Shaping a minibinder against a Dysgonomonas DUF3823 protein

A tryptophan on a loop was the most distinctive residue of this site, offering a broad ring for packing and an NH for hydrogen bonding. It belonged to a DUF3823 domain-containing protein from Dysgonomonas, and the binder was an 81-residue design with two helices joined by a loop. All structures were modeled, so every effect on binding described here is a prediction rather than a measurement.

Target sequence: MKKIFKYLFFITIAFTVTSCMTDIDDFDSPKETLKGTVYDKFTGKPMMTETGHMRIKLEELSWSDTPTPQYFGNKQDGTYFNSMIFKGHYRVTLENGPFVPIDPVEIDIKGTVTQDFTVEPYLHLEITDIIQNGTSATVKFKISSEVDMYQVTDAKVFVNNTSFVGNGAYISDYGRNELDLKGMTNATIYATEHSMTIDGLKSGRKFYLRAGARVADPIVKGYNYSEIKEITIP

Starting binder: MEEKEELKKELRELLQKAYREIFYFYMNLDFIASSFYGNKNPEDRPEEFIKNLKYALEKFEERMEEITIKAIEILEKIKKQ

Backbone model:
């Protein structure tokens, strides 16, 4: 209650100052564009991810030494796009993804600017086989890592009826297919072909399948993903 | 001699700063809400949501207080001219 009144007071002061100044339409508007791709260092391709899995942090350094950040998320194809940015000098940080943290970059944003990032994902996953049996599908996959930084904790197969597939986009009826891997060493996990069976897939439908696995990062609780595989259940 | 015009320029710059801070606060609330309601895995969100909301409110309060104090000082100087 007291904090809400304080915010209304601040907003009122800002509008009062505006009312005394009639030339407000000459202010800069947030019309600049920042876009780019987050690349996997080890594959040279866009990182396997899901919508909003990581965030881009913008800090307008030309505005303040301690700027209020602006955040926005990525697309599933590993790209990002924001067209509501004030022109200026920025510190850009890529955060919260399942990869080794990287240093921020400083750039000028005026017009349309492309800024790519290259990251080291904690894990790589590959679906090695999908075995269909009636309304069931058994997904086989492998987990590997170039960095082997944290204990692998769990894996899951995600199922959706659209091509957007991950922890934020899956059919709940099929979301109980999880593996607890905490009892295995990473070496054993990497040497094992993991297997999960999905039952009760509706006949005459197309499904999109994706394997994911997580590490024991104390801050980031996000999956690394395989490619998406499409199947049709007769 | 033209101190009043310089004070009016400073006031206009502070007003622009206030608009940008309101914009950043709004965009951060929109991002926080989208992140919370757009996902099926709530155990990944509750503590992060609370942390992010507190941070957004603290930054907004800090910036608006700084701007408000300076704006009042400038208005007092203009009034005394």
């Amino acid at each position: 209650m007291k904090k809400i009144f304080k915010y209304l007071f601040f907003i009122t002061i800002a509008f009062t100052v505006t009312s005394c100044m009639t030339d407000i339409d000459d202010f800069d508007s947030p019309k600049e564009t920042l876009k780019g791709t987050v690349y996997d260092k080890f594959t040279g391709k866009p990182m396997m991810t899901e919508t909003g899995h990581m965030r881009i942090k913008l800090e307008e350094l030309s505005w303040s030494d301690t700027p209020t950040p602006q955040y926005f998320g990525n697309k599933q194809d590993g790209t990002y796009f924001n067209s509501m940015i004030f022109k200026g000098h920025y510190r850009v940080t890529l955060e919260n993804g399942p990869f080794v943290p990287i240093d921020p970059v400083e750039i000028d944003i005026k017009g349309t600017v492309t800024q790519d990032f290259t990251v080291e994902p904690y894990l790589h996953l590959e679906i090695t086989d999908i075995i269909q049996n009636g309304t069931s599908a058994t997904v086989k996959f492998k987990i590997s890592s170039e960095v082997d930084m944290y204990q692998v904790t769990d894996a899951k197969v995600f199922v959706n009826n659209t091509s957007f597939v991950g922890n934020g986009a899956y059919i709940s009826d099929y979301g109980r297919n999880e593996l607890d891997l905490k009892g295995m060493t990473n070496a054993t996990i990497y040497a094992t072909e993991h297997s999960m069976t999905i039952d009760g897939l509706k006949s005459g439908r197309k499904f999109y399948l994706r394997a994911g696995a997580r590490v024991a990062d104390p801050i980031v609780k996000g999956y690394n993903y395989s490619e998406i595989k499409e199947i049709t259940i007769p | 001699m033209e101190e009043k015009e310089e004070l009016k320029k400073e006031l206009r710059e502070l007003l622009q700063k206030a608009y940008r801070e309101i914009f950043y606060f709004y965009m951060n609330l929109d991002f926080i809400a989208s992140s919370f309601y757009g996902n099926k895995n709530p155990e990944d969100r509750p503590e992060e949501f609370i942390k992010n909301l507190k941070y957004a409110l603290e930054k907004f309060e800090e910036r608006m207080e700084e701007i408000t104090i300076k704006a009042i000082e400038i208005l007092e100087k203009i009034k005394k001219q």

That tryptophan was the target's Trp63. The binder's first helix lay against it and the target's Phe27, Glu60 and Phe86, while its second helix met the target's Thr66 and N-terminal helix. Each step made changes to the template, the best binder so far, and was compared with it.

The first step was F31I+R45W+T68A, and computed binding went down. The binder's Phe31, on the first helix, had rested against the target's Arg55, Tyr71 and Phe72, whereas isoleucine reached only Tyr71. A flat ring probably suited that cationic and aromatic patch better. On the second helix, Trp45 found no stable partner, and Ala68 packed on the target's Phe10.

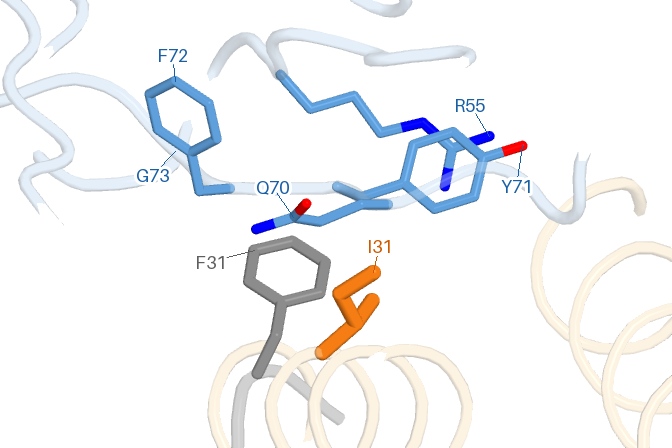
F31I near the target's Arg55, Tyr71 and Phe72, with the old side chain gray, the new one orange and target residues blue. These views use one predicted model apiece and draw its polar contacts as dashes; the description keeps to bonds found in a majority of the models.

With R12K+K17Q, both on the first helix, computed binding went up, and this became the template. The binder's Lys12 kept arginine's salt bridge to the target's Asp26 and its packing on Phe27, but gave up Met21 and the Asp23 backbone. The binder's Gln17 lay on the target's Trp63 as lysine had. These contacts offered no clear explanation for the gain.

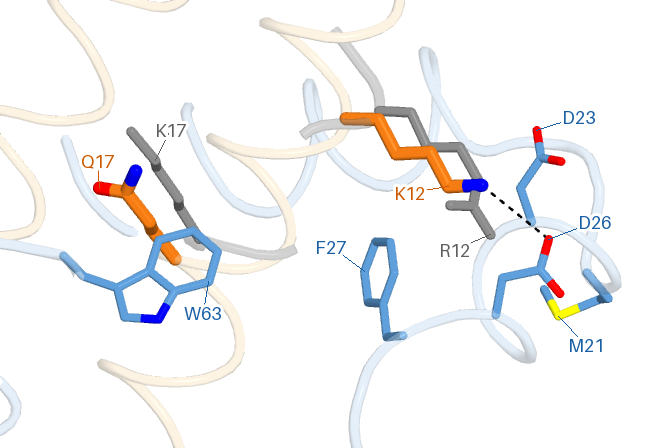
R12K and K17Q with the target's Asp23, Asp26, Phe27 and Trp63.

Y24T+K59R left computed binding about level, so the template stayed. Replacing the binder's Tyr24, on the first helix, cost a hydrogen bond to the target's Glu60 and packing on Phe86, though threonine kept Thr68 and added Gln70. On the second helix, Arg59 bonded to the backbone of the target's Pro67 instead of Thr66. Gains and losses may have balanced.

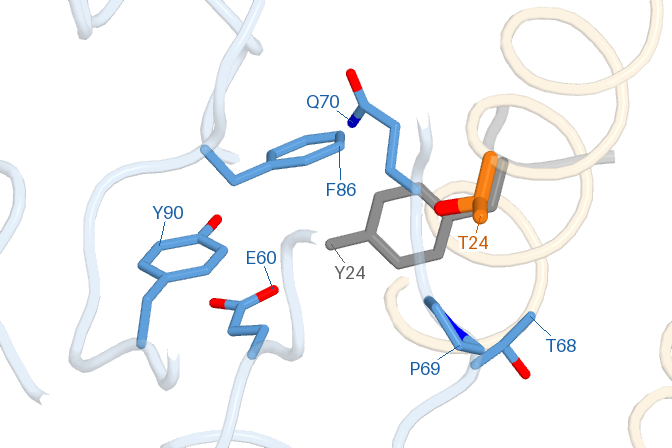
Y24T among the target's Glu60, Thr68, Gln70 and Phe86.

Computed binding went down with M64Q+I67Q, on the second helix. The binder's Met64 had packed on the target's Phe10, which Ile67 grazed. Afterwards the binder sat differently, with Gln64 against the target's Phe9 and Gln67 lacking a lasting contact. Polar amides were probably poor partners for this oily helix.

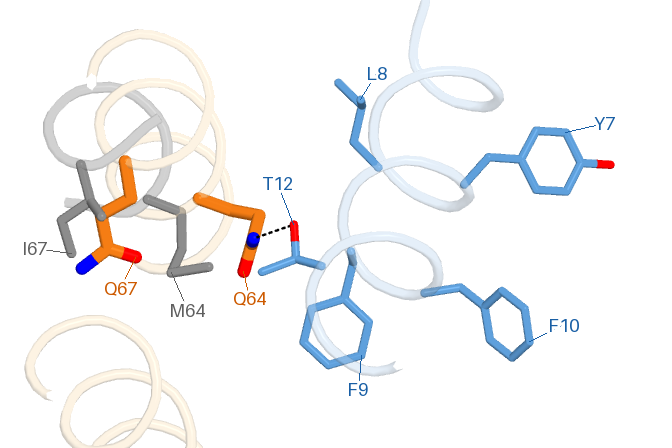
M64Q and I67Q beside the target's Tyr7, Phe9 and Phe10.

Next came Q16L+A18S+E65Y, and computed binding fell. On the first helix, Leu16 and Ser18 kept their predecessors' packing on the target's Phe27 and Phe10, respectively. On the second, Glu65 had formed a salt bridge with the target's Lys6, against which tyrosine merely packed. Losing that charge pair was one plausible cost, and placing a serine hydroxyl against a nonpolar ring was another.

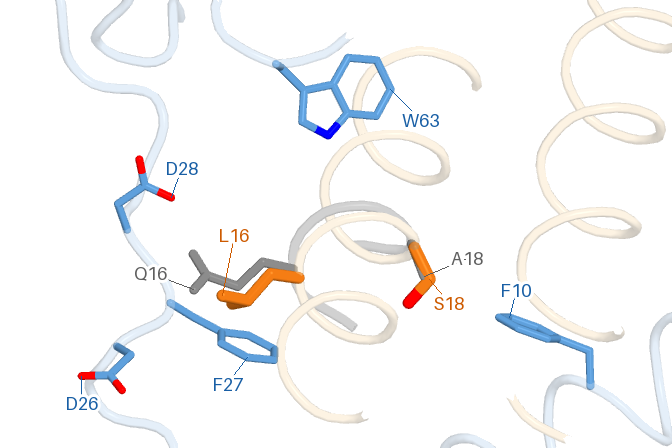
Q16L and A18S near the target's Phe10, Phe27 and Asp28.

Q17Y+R20Y+K59R sent computed binding down sharply. The binder could no longer be placed reliably, so there were no new contacts to read. Its Arg20, on the first helix, had paired with the target's Asp28 and Glu60 while lying against Trp63 and Phe86, and tyrosine could not supply that charge. A second ring at position 17 may have added crowding. K59R, tolerated earlier, was the less likely cause.

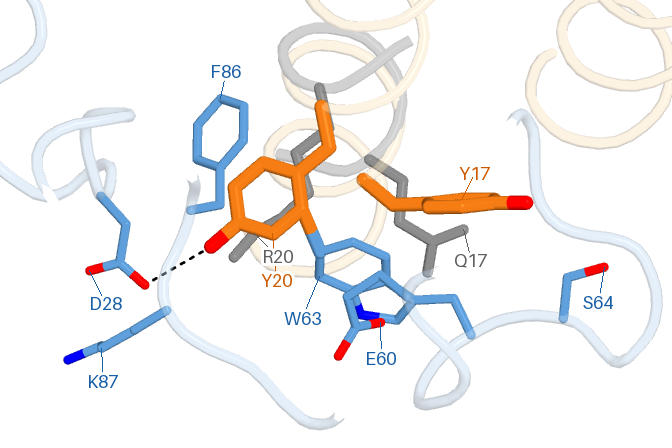
R20Y and Q17Y with the target's Asp28, Glu60, Trp63 and Phe86.

Computed binding went up with R20K+G38N+L57M, which was carried forward. The binder's Lys20 retained the salt bridge to the target's Glu60 and the packing on Phe86, though not the contacts with Asp28 and Trp63. Arginine's wider network thus seemed dispensable with the charge preserved. Met57, on the second helix, reached the target's Ile4 where leucine had held nothing, a possible source of the gain. In the binder's loop, Asn38 only brushed the target's Gly168, as glycine had.

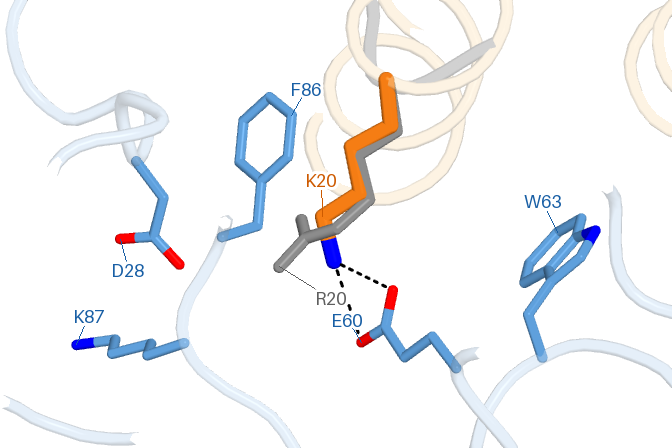
R20K among the target's Asp28, Glu60, Trp63 and Phe86.

After Q17F+E61Q, computed binding went down. The binder's Phe17 packed on the target's Trp63, as glutamine had, so pairing two rings brought no evident benefit. Its Glu61, on the second helix, had loosely approached the target's N-terminus, including Lys3, and glutamine lost that contact. A weakened charge attraction may have contributed.

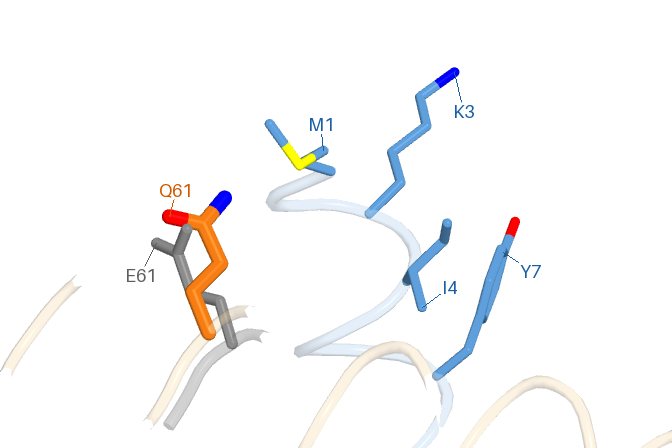
E61Q near the target's Met1, Lys3, Ile4 and Tyr7.

Q17I+Y19L+E66N brought computed binding down a long way. The binder's Tyr19, on the first helix, had packed on the target's Pro30 and Phe86, but leucine only skimmed Phe27, perhaps lacking the ring's reach. Ile17 still met the target's Trp63, while Asn66, on the second helix, lost glutamate's faint contact with Trp63 and Ser64. Farther away, the binder's Asn28 and Tyr55 both let go of the target's Pro69, suggesting a wider loosening.

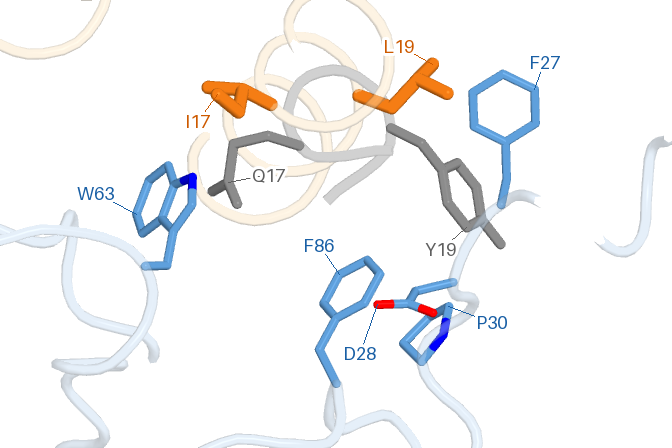
Y19L and Q17I with the target's Phe27, Pro30, Trp63 and Phe86.

For Y24I+N39G, computed binding held roughly steady, and the template was kept. The binder's Ile24 touched the target's Gln70 in place of tyrosine's Glu60, Thr68 and Phe86, and Gly39 in the loop made only a glancing contact. New links elsewhere may have compensated, including a salt bridge from the binder's Asp44 to the target's Lys221.

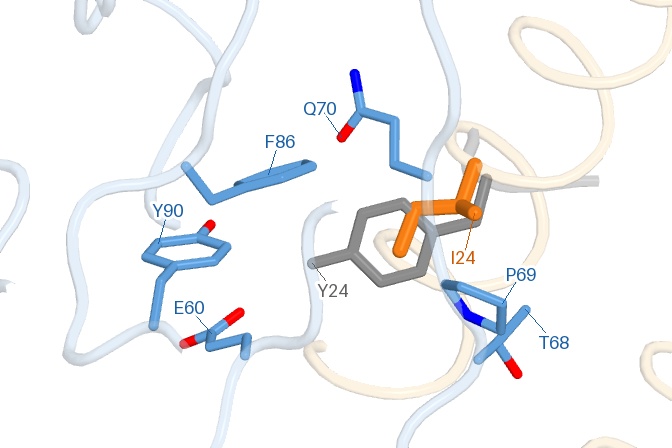
Y24I beside the target's Glu60, Thr68, Gln70 and Phe86.

F31Y+R63Q pushed computed binding up and gave a new template. The binder's Tyr31 kept the same target partners as phenylalanine: Arg55, Tyr71 and Phe72. On the second helix, Gln63 preserved arginine's hydrogen bond to the backbone of the target's Thr66 and exchanged the bond to that side chain for one to Trp63. An amide can accept a hydrogen bond from the indole NH, which arginine cannot, and this may have helped. Meanwhile the binder's Lys20 lost its salt bridge to the target's Glu60.

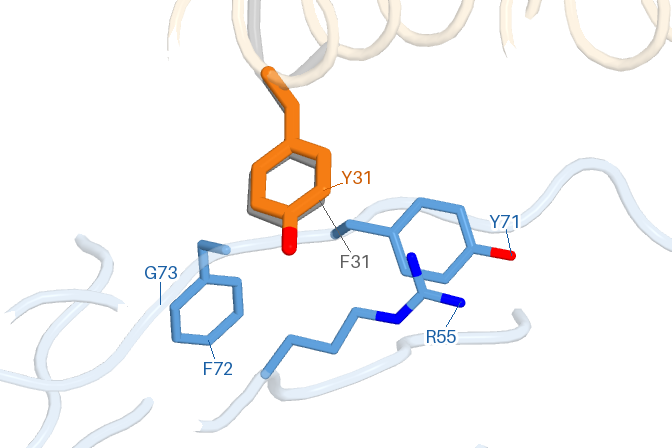
F31Y with the target's Arg55, Tyr71 and Phe72.

Computed binding hardly moved with L15V+F23H, and neither first-helix change was kept. The binder's Val15 packed on the target's Ala14 and Phe27 instead of Phe15. Its His23 maintained phenylalanine's contacts with the target's Pro30 and Phe86, and replaced packing on Met84 with a backbone hydrogen bond. A more polar ring appeared acceptable there.

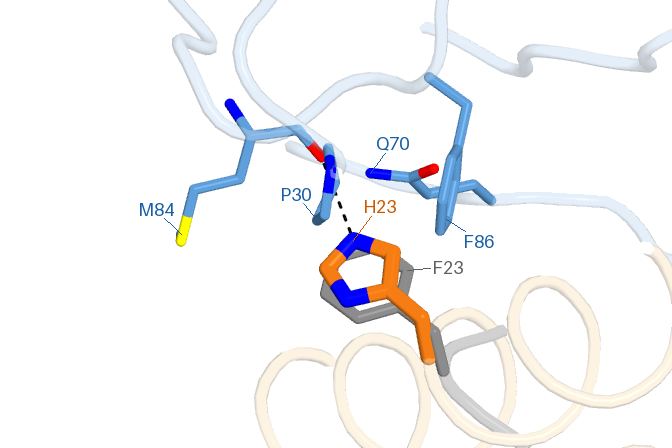
F23H next to the target's Pro30, Met84 and Phe86.

L15F+Y31F left computed binding essentially unchanged, and the template remained. The larger side chain at binder position 15 moved from the target's Phe15 to Phe9, Phe10 and Phe27, so this position seemed to accommodate various nonpolar shapes. Position 31 kept its partners without the hydroxyl, suggesting that the ring was what mattered.

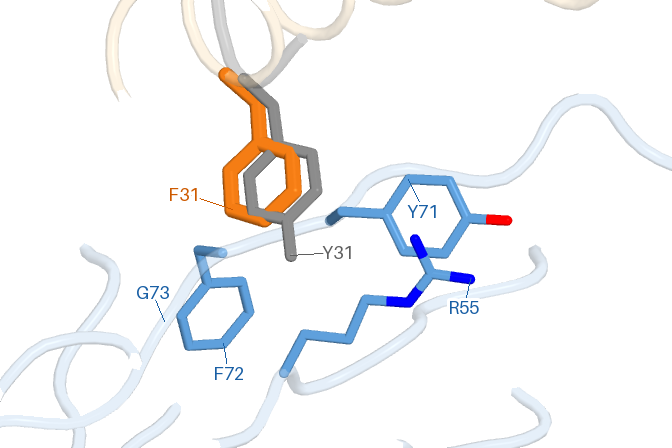
Y31F with the target's Arg55, Tyr71 and Phe72.

With A71M+I72E+I74T, on the second helix, computed binding went up, and the changes were adopted. The binder's Ala71 had made no stable contact, but methionine stretched across the target's Phe10, Ile11 and Ala14. Covering that nonpolar surface was the likeliest benefit, though it was not tested alone. Glu72 packed on the target's Phe10 as isoleucine had, and position 74 stayed out of contact. Elsewhere, the binder's Asn38 gained a hydrogen bond to the target's Gly52 backbone.

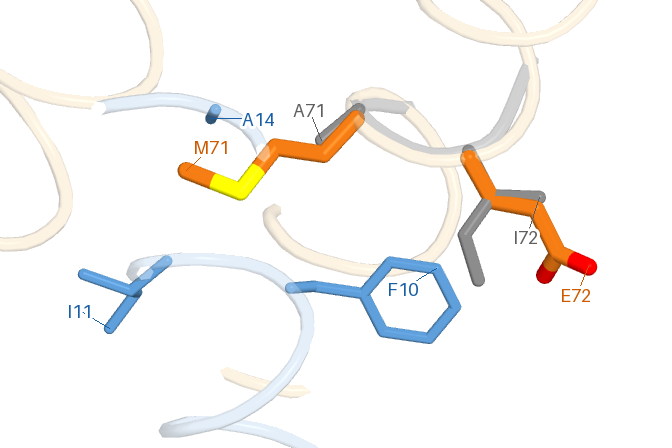
A71M and I72E beside the target's Phe10, Ile11 and Ala14.

Y19S+Y24V+N38S took computed binding down. The binder's Tyr19 and Tyr24 had both packed on the target's Phe86, and neither smaller replacement reached it. Ser38 preserved the bond to the target's Gly52. Since Tyr24 had been replaced before at little cost, the loss of Tyr19, or of both rings together, was the likelier cause.

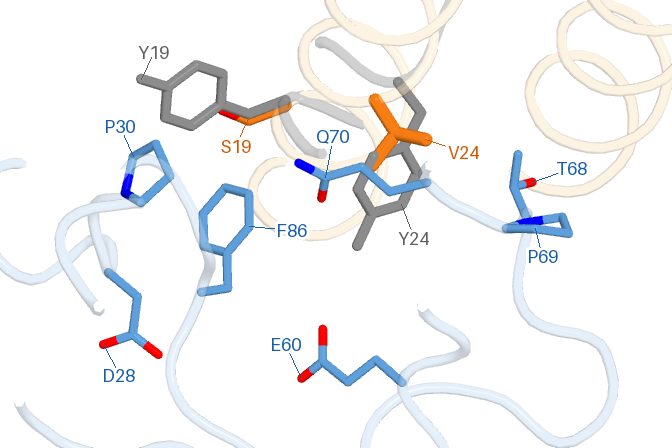
Y24V and Y19S near the target's Pro30, Thr68, Gln70 and Phe86.

Computed binding went down with Y24I+K40V+K59D. The binder's Ile24 kept the target's Thr68 and Gln70 but lost Phe86, and loop position 40 touched only lightly before and after. The binder's Lys59 had hydrogen-bonded to the target's Thr66 and packed on Thr68, whereas aspartate held neither. Arginine had also reached this loop's backbone, so a long hydrogen-bond donor seemed to suit position 59.

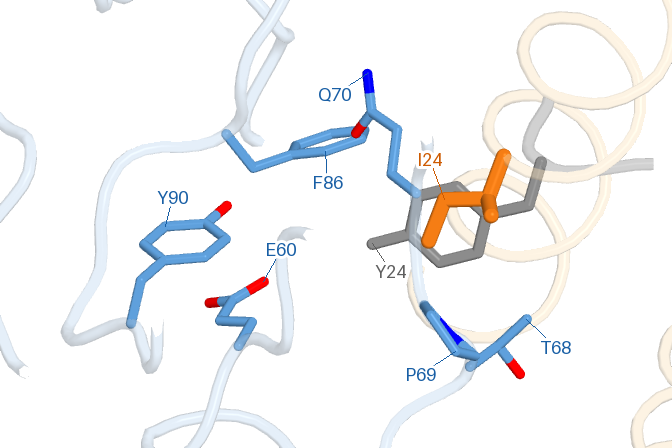
Y24I with the target's Glu60, Thr68, Gln70 and Phe86.

The best design overall was the template left by A71M+I72E+I74T, which also carried R12K+K17Q, R20K+G38N+L57M and F31Y+R63Q. Its computed binding was far above that of the start, and its interface was modeled with confidence.

Final binder: MEEKEELKKELKELLQQAYKEIFYFYMNLDYIASSFYNNKNPEDRPEEFIKNLKYAMEKFEEQMEEITIKMEETLEKIKKQ

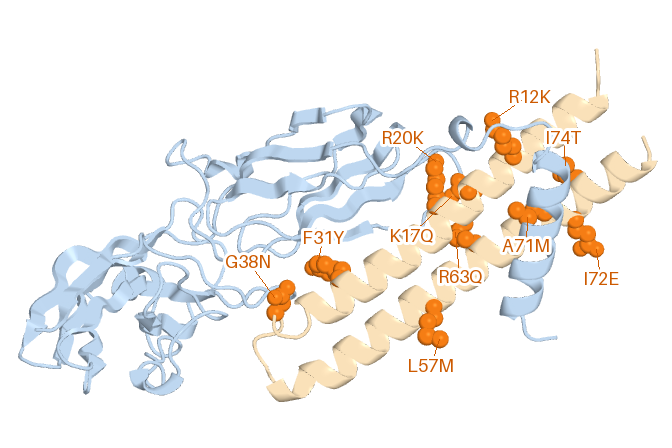
The final complex, with the target pale blue, the binder pale orange and side chains that differ from the start as orange spheres.

Because changes always came in groups, the lessons for single positions remained inferences. On the binder's first helix, the predictions favored rings at position 31, against the target's Arg55, Tyr71 and Phe72, and at 19 and 23, against Phe86. They favored lysine at binder position 12, facing the target's Asp26, and a positive side chain at 20, although its salt bridge did not persist. Binder positions 15 and 24 appeared more forgiving. Around the target's Trp63 and Thr66, they favored glutamine at binder positions 17 and 63 and a long donor at 59.

Along the target's N-terminal helix, the predictions favored nonpolar side chains at binder positions 64, 67 and 71, with glutamates at 61 and 65 facing the target's Lys3 and Lys6. They argued against aromatic or branched nonpolar residues at binder position 17, tyrosine at 20, aspartate at 59, amides at 64 and 67 together, and giving up the rings at 19 or 31.